Designing a minibinder against a putative thioesterase

The target is a putative thioesterase from Pseudomonadota.

Target sequence: MSRLPPSGRSRFVAFMELQTRWEDNDIYGHMNNVVHYKLFDTAVNQWLIEAGLLDPLNGSMIGLVVETGCRYHAEAAFPDRISAGIAVERLGGSSVTYEIGLYRNEAQKAFADGRFVHVYVDKATRRPVALPELWREKLAEICR

The site is a stretch of beta strands and neighbouring loops, mixing hydrophobic side chains with charged ones. The binder is a helical protein of 73 residues.

Starting binder: SPVKEFIAFVYEYISEKGLDPEEYFEENPDLGELVAAAEEDGDEEGYFEMVPDMLDVLEKDPDAMAAFLKRFA

Modelled complex:
């Protein structure tokens, strides 16, 4: 099977600026693979907070990660600057499928890209909830 | 494999409710169709492609979705 090429920046609608850390590098001086998943998780949740949707302290809804997939195209490392491109591929009743691309510095091709799937639940009961109208409206703004 | 784990989850959920799979799938035909497709296609690429459809179907039975999330999320 042929593999998809690295995503270009135009595939994404919103961008979040993220930092790398000294500890992100493994002993070979490259970003450890676990860090890429942390960057996906951070980018999605940061966008939700900045959009006024997620309130980690006082809100009643949280996203549970159901599926994450990542393809690695190139190396990244501290102290690279990271731009995370985000788009919504699919908006379900209580679920959202995000696509994310990670870009180091001024690079135009992603060093890693993939999918990040949330199901939104009541924080206390962990039971699925229908996305409120405001959530649907804001997420639609980054639908591709 | 994630496909086999999903299939096993569905049958375990039905068993825990004390129901026969045939009866359950008569009442939940979309889930029955997903399980049948998963059994036929059986690979990881097919599973990843079906995840959004799977979630749309599971949310029709909120108890099933809650059980799924407890195991897989």
């Amino acid at each position: 099977m042929s593999r998809l090429p690295p995503s270009g920046r135009s595939r994404f609608v919103a961008f979040m600026e993220l930092q790398t850390r000294w500890e992100d590098n493994d002993i070979y001086g490259h970003m450890n693979n676990v860090v890429h998943y942390k960057l996906f998780d951070t980018a999605v949740n940061q966008w939700l907070i900045e959009a006024g949707l997620l309130d980690p302290l006082n809100g009643s809804m949280i996203g549970l990660v159901v599926e994450t997939g990542c393809r690695y195209h190139a190396e990244a490392a501290f102290p690279d600057r990271i731009s995370a491109g985000i788009a919504v591929e699919r908006l379900g009743g209580s679920s959202v499928t995000y696509e994310i691309g990670l870009y180091r510095n001024e690079a135009q091709k992603a060093f890693a890209d993939g999918r990040f799937v949330h199901v939104y639940v009541d924080k206390a009961t962990r039971r699925p909830v229908a996305l409120p109208e405001l959530w649907r409206e804001k997420l639609a703004e980054i639908c591709r | 494999s994630p496909v086999k784990e999903f299939i096993a989850f569905v049958y375990e959920y039905i068993s825990e409710k004390g129901l026969d799979p045939e009866e359950y799938f008569e009442e939940n035909p979309d889930l029955g169709e997903l399980v049948a497709a998963a059994e036929e296609d059986g690979d990881e690429e097919g599973y990843f492609e079906m995840v959004p459809d799977m979630l749309d179907v599971l949310e029709k039975d909120p108890d099933a979705m809650a059980a799924f999330l407890k195991r897989f999320a």

All structures and outcomes here are computed by a prediction model, not measured, and real binding may differ. Every change is made in the binder.

1. Problem: L69, in binder helix 5, rests against target L64 and V119. True or false: L69F is predicted to bind less tightly than the starting design. Solution: True, far less tightly in the model, which finds no reliable placement for the mutant. Phenylalanine is also hydrophobic, so its larger, rigid ring is the likely misfit.

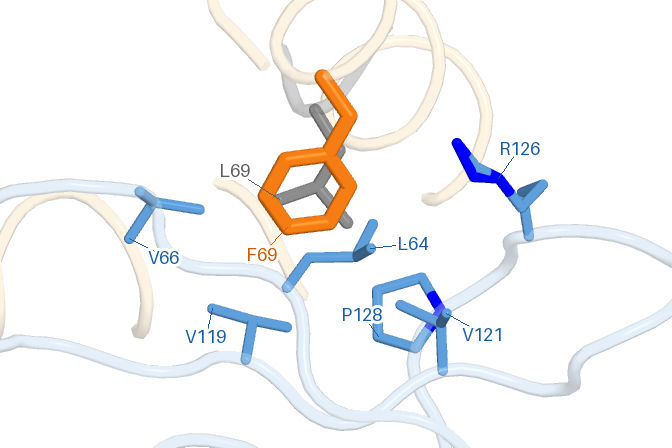
L69F, with the old side chain in gray, the new in orange, and target residues including L64 and V119 in blue. Dashes in these pictures mark polar contacts in a single prediction; the text goes by what most predictions agree on, which may be fewer bonds.

2. Problem: L55, in binder helix 4, lies against target V66, S95 and V119. Could L55Q give a tighter predicted hold? Solution: No, a much looser one is expected, and the binding position becomes uncertain. A polar amide is probably costly to bury against the target's valines.

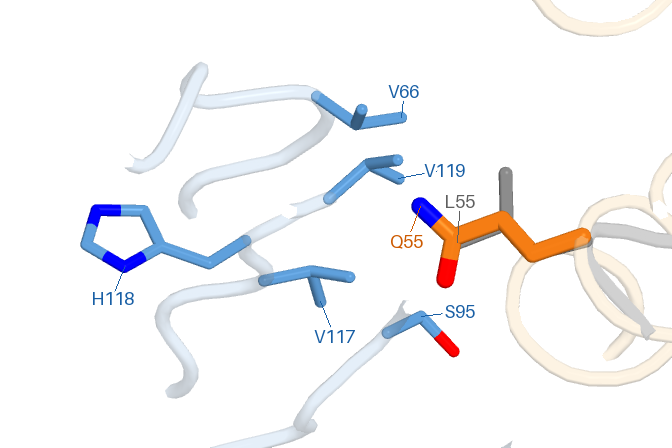
L55Q laid onto the earlier pose, with target V66, S95, V117 and V119.

3. Problem: L55D+A73S alters the same leucine and the binder's last residue, which touches target L64. Rank this against the best design so far: which is predicted to bind more strongly? Solution: The best design so far, by a wide computed margin. The mutant has no dependable pose. A charge among valines could suffice, given the glutamine result, but the serine's share is unknown.

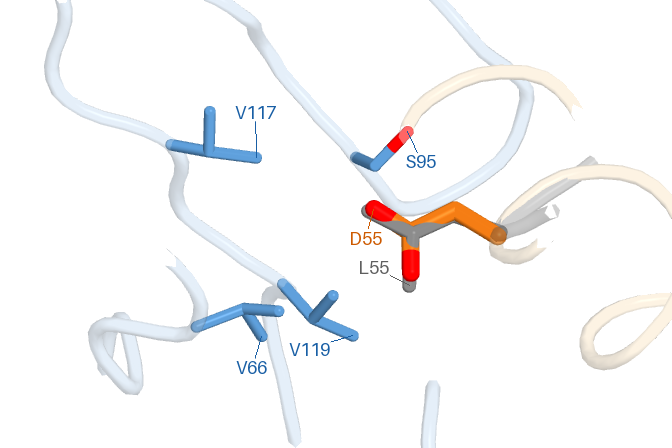
L55D laid onto the earlier pose, with target V66, S95, V117 and V119.

4. Problem: Binder D56, in helix 4, forms a salt bridge with target R90, while A66, in helix 5, grazes target R127 and P128. Hypothetically, would D56Y+A66W make predicted binding worse or better? Solution: Much worse, with no convincing modelled complex. Tyrosine gives up the charge pairing and tryptophan may crowd the target's loop. Either could be responsible.

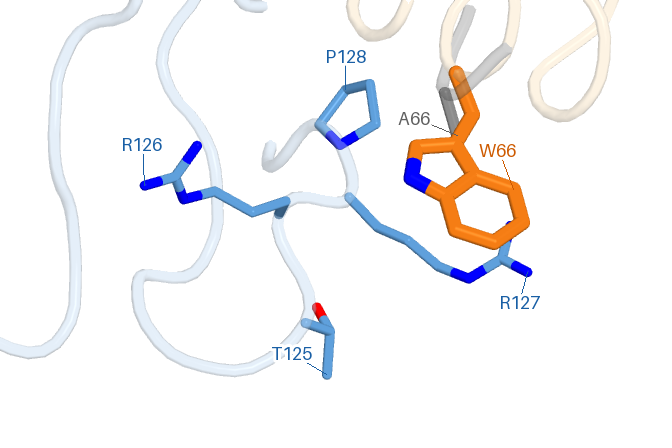
A66W beside target T125, R126, R127 and P128.

5. Problem: M65, in binder helix 5, leans on target P128. True or false: M65F is expected to bind less tightly than the best design so far. Solution: False; predicted binding is roughly equal, and the change is not kept. The ring reaches target V119 as well as P128, and binder A66 and L69 gain contacts along the target's loop. However, binder L55 leaves target V66 and binder L69 leaves target L64, so gains and losses may cancel.

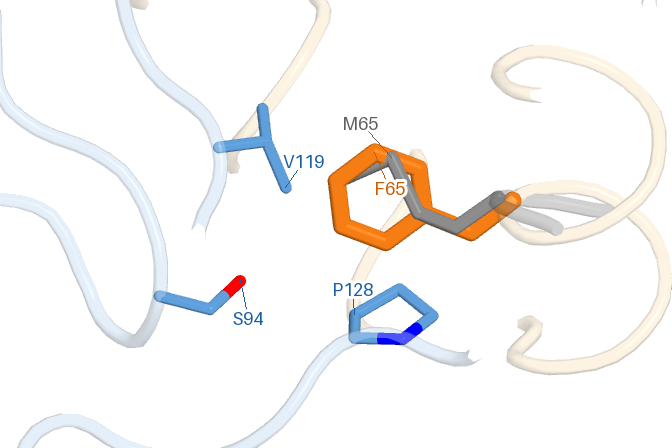
M65F with target S94, V119 and P128.

6. Problem: Binder V51, in helix 4, lightly touches target V66, E67 and V117, and binder F72, in the tail, brushes target V65. Could V51A+F72Y tighten the modelled hold? Solution: No, the predicted hold is far looser and the pose unreliable. Such faint contacts explain little. A smaller side chain or an added hydroxyl might disturb the binder's own packing.

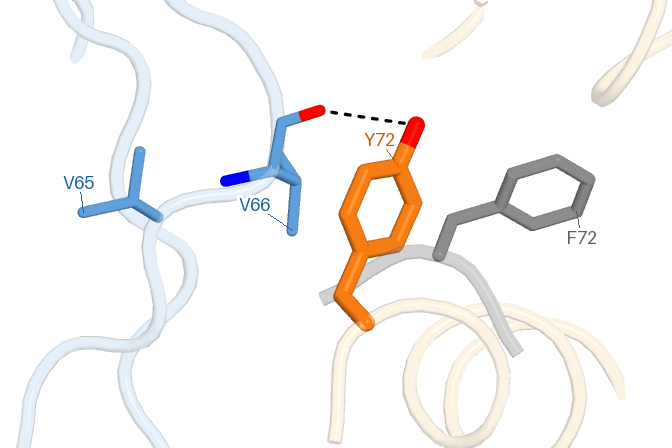
F72Y beside target V65 and V66.

7. Problem: E59, in binder helix 4, sits against target G93 and hydrogen-bonds to target S94, including its backbone. Rank E59R against the best design so far: which should bind more strongly in the model? Solution: The best design so far is predicted to be far stronger, and the mutant cannot be placed with confidence. Arginine cannot accept hydrogen bonds as a carboxylate does, which probably removes an anchor on this loop.

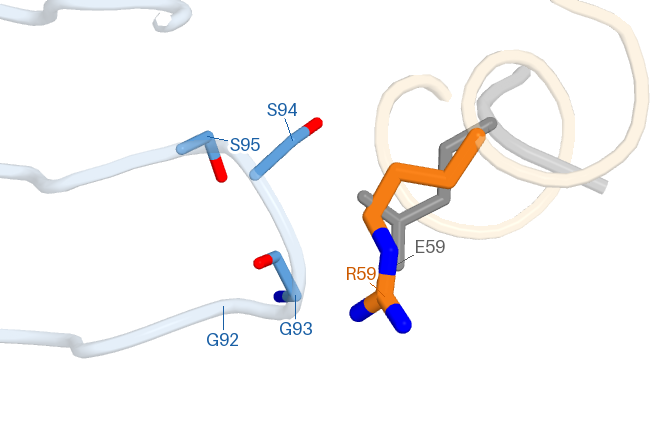
E59R laid onto the earlier pose, with target G92, G93, S94 and S95.

8. Problem: E49, in binder helix 4, only just reaches target R115. Would E49W make this a worse or a better binder in the prediction? Solution: Worse, as computed. The tryptophan finds no lasting partner, although binder F48 gains packing against target R115. Losing a negative charge near that arginine may matter, but the contacts leave the cause open.

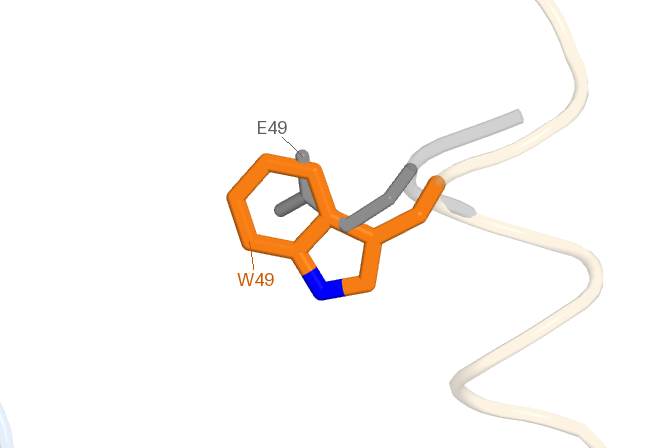
W49 of E49W, with no target residue near enough to draw.

9. Problem: Binder A73, at the chain's end, contacts target L64. True or false: A73K lowers predicted binding relative to the best design so far. Solution: True, it is modelled as binding less tightly. The lysine only skims target L64 and R126, and target V66 loses binder L55 and F68 while gaining F72. A long, positive side chain may suit neither the leucine nor the nearby arginine.

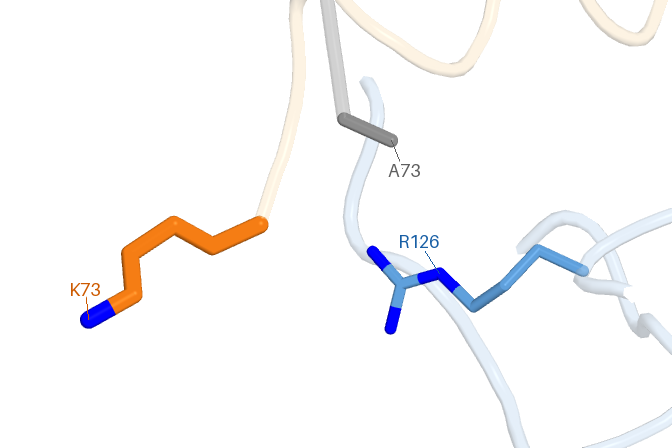
A73K near target R126, with the old binder laid onto the new pose.

10. Problem: Binder D56 pairs with target R90, and binder L69 covers target L64 and V119. Could D56N+L69Q be expected to grip more tightly? Solution: No, the computed grip is much looser, with no trustworthy pose. One change removes a charge and the other makes a hydrophobic contact polar. Their effects cannot be separated.

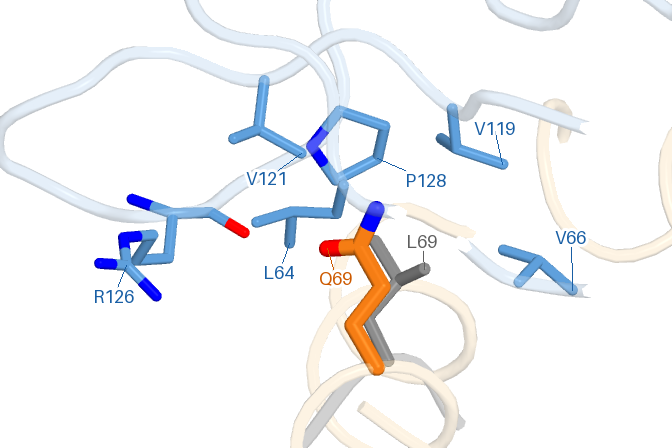
L69Q laid onto the earlier pose, with target L64, V66, V119 and V121.

11. Problem: P52, in binder helix 4, lies against target R90. Rank P52D against the best design so far: which has the stronger predicted binding? Solution: The mutant appears stronger in the model and becomes the best design so far. Aspartate keeps the packing, forms salt bridges with target R90 and R115, and hydrogen-bonds to target T97, while binder D53 loses its bridge to R90. An acid between two arginines plausibly explains the gain, and removing proline may also ease the helix.

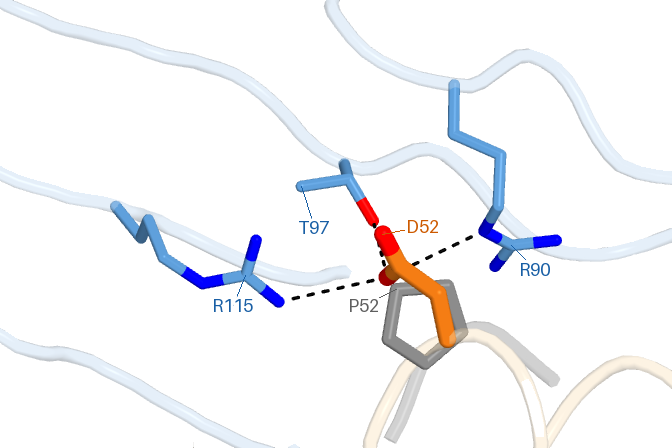
P52D with target R90, T97 and R115.

12. Problem: Binder D52 now engages target R90, R115 and T97. Hypothetically, would D52Q worsen or improve predicted binding? Solution: The prediction worsens, so aspartate stays. Glutamine keeps the R90 packing and T97 hydrogen bond but forms neither salt bridge. Binder D53 regains target R90 and binder F48 picks up target V117, apparently without making up the loss. This suggests that the charge at position 52 matters.

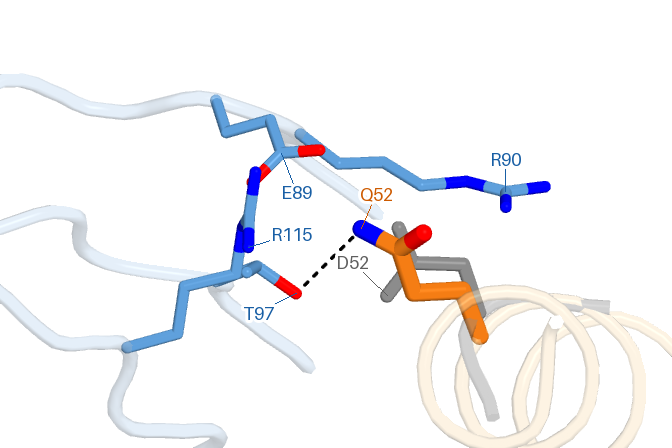
D52Q with target E89, R90, T97 and R115.

13. Problem: P2, at the start of binder helix 1, has no steady partner on the target. True or false: P2V is predicted to bind less tightly than the best design so far. Solution: False; it binds more tightly in the model and is carried forward. Valine meets target V66 and E67 and makes a backbone hydrogen bond with E67, perhaps because it has the backbone NH that proline lacks. Binder E44 gains target R71, and binder E45 gains target L4 and a salt bridge to R115. Binder D52 loses its R115 bridge, and binder F68 and A73 lose their hydrophobic partners.

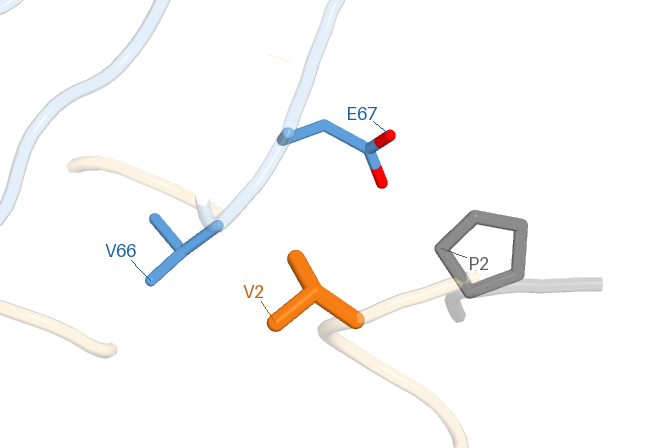
P2V with target V66 and E67, the old binder laid onto the new pose.

14. Problem: F48, in binder helix 4, covers target E67, G69, R115 and V117, while binder A64, in helix 5, makes no regular contact. Could F48W+A64M give a tighter computed hold? Solution: Yes, a tighter hold is predicted, and both changes are kept. Tryptophan spans target E67, T68, G69 and R115, while methionine stays off the target. Binder L55 gains target R90 and V117 and binder F72 gains target V66, though binder V2, V51 and D52 each lose a contact. A broad ring may suit the flat surface over the glycine, but neither change is tested alone.

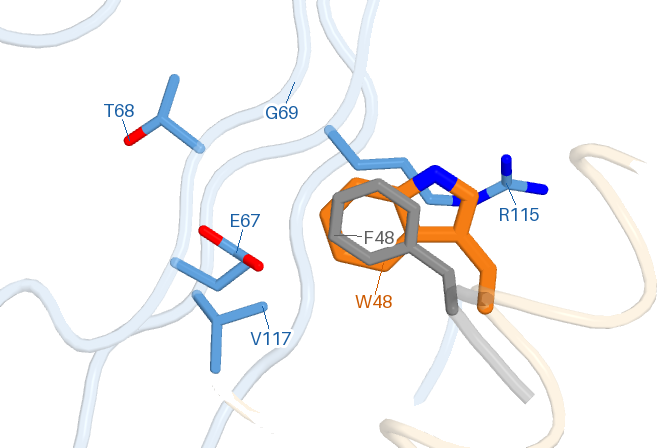
F48W with target E67, T68, G69, R115 and V117.

15. Problem: D43, in the loop before binder helix 4, has no consistent target contact. Rank D43Y against the best design so far: which is expected to bind more strongly? Solution: The best design so far, by a large predicted margin. Tyrosine makes no steady contact either, so the interface offers no explanation. The aspartate might stabilize the start of the helix.

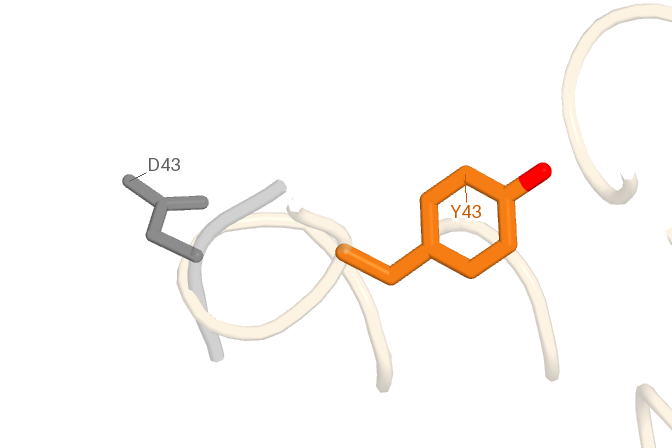
D43Y with the old binder laid onto the new pose and no target residue close enough to draw.

16. Problem: Binder W48 spans target E67, T68, G69 and R115, and binder A66 touches target R127. Would W48Q+A66Q make modelled binding worse or better? Solution: Worse, in the prediction. Q48 retains only target R115, to which it hydrogen-bonds. Q66 hydrogen-bonds to target R127 and the T125 backbone, while binder V2 loses its backbone bond to target E67. The new polar contacts may not repay the lost ring, though the two changes remain entangled.

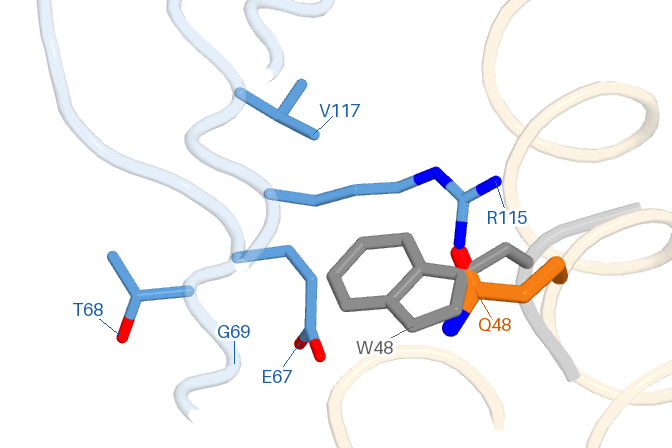
W48Q with target E67, T68, G69, R115 and V117.

17. Problem: Binder W48 lies across the target's strands. Binder E59 now forms a salt bridge with target R90, rests on G92 and G93, and hydrogen-bonds along G93 to S95. True or false: W48Y+E59L is predicted to bind less tightly than the best design so far. Solution: True, far less tightly as computed, with no credible pose. Leucine can make none of those polar bonds, which fits the E59R result, but tyrosine may contribute too.

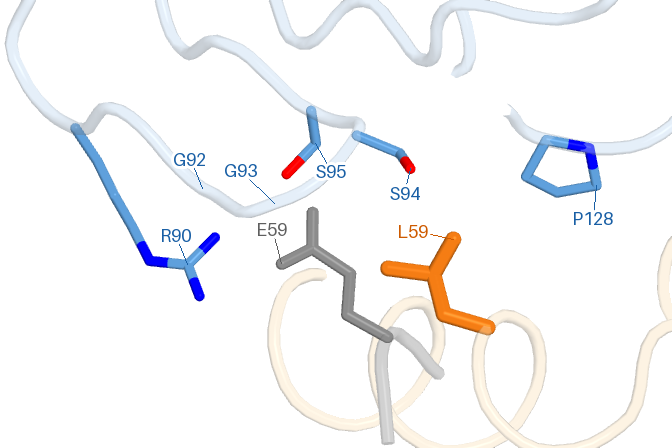
E59L with target R90, G92, G93, S94, S95 and P128.

The best design overall is mutant 14, which carries P2V+F48W+P52D+A64M. It has a confidently modelled interface and is predicted to bind far better than the start.

Final binder: SVVKEFIAFVYEYISEKGLDPEEYFEENPDLGELVAAAEEDGDEEGYWEMVDDMLDVLEKDPDMMAAFLKRFA

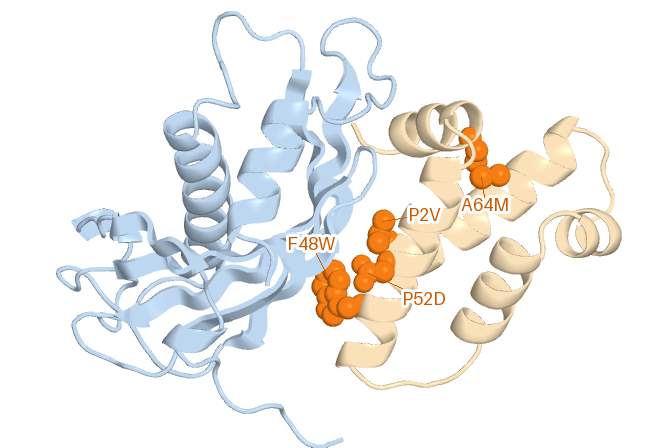
The final complex, with the target pale blue, the binder pale orange and the changed side chains as orange spheres.

What does this target want from a binder? The predictions favor leucine at binder positions 55 and 69, over the target's patch of L64, V117 and V119. They favor a broad aromatic at 48, with tryptophan in the best design, and valine over proline at 2, beside target E67. Position 65 accepts methionine or phenylalanine against target P128.

The predictions also favor acids facing the target's arginines. Binder E59 anchors the loop and strand from target G93 to S95 and pairs with R90, as does binder D56. Binder E45 pairs with target R115, and binder D63 with target R127. Aspartate is preferred at 52, although in the final model it simply rests on target R90 and sits close to the like-charged E89.

The modelled results argue against polar side chains at binder position 55, phenylalanine at 69, lysine at 73 and losing the acid at 59. They also discourage swapping binder D43 or E49 for large aromatics, even though those positions make little or no contact with the target.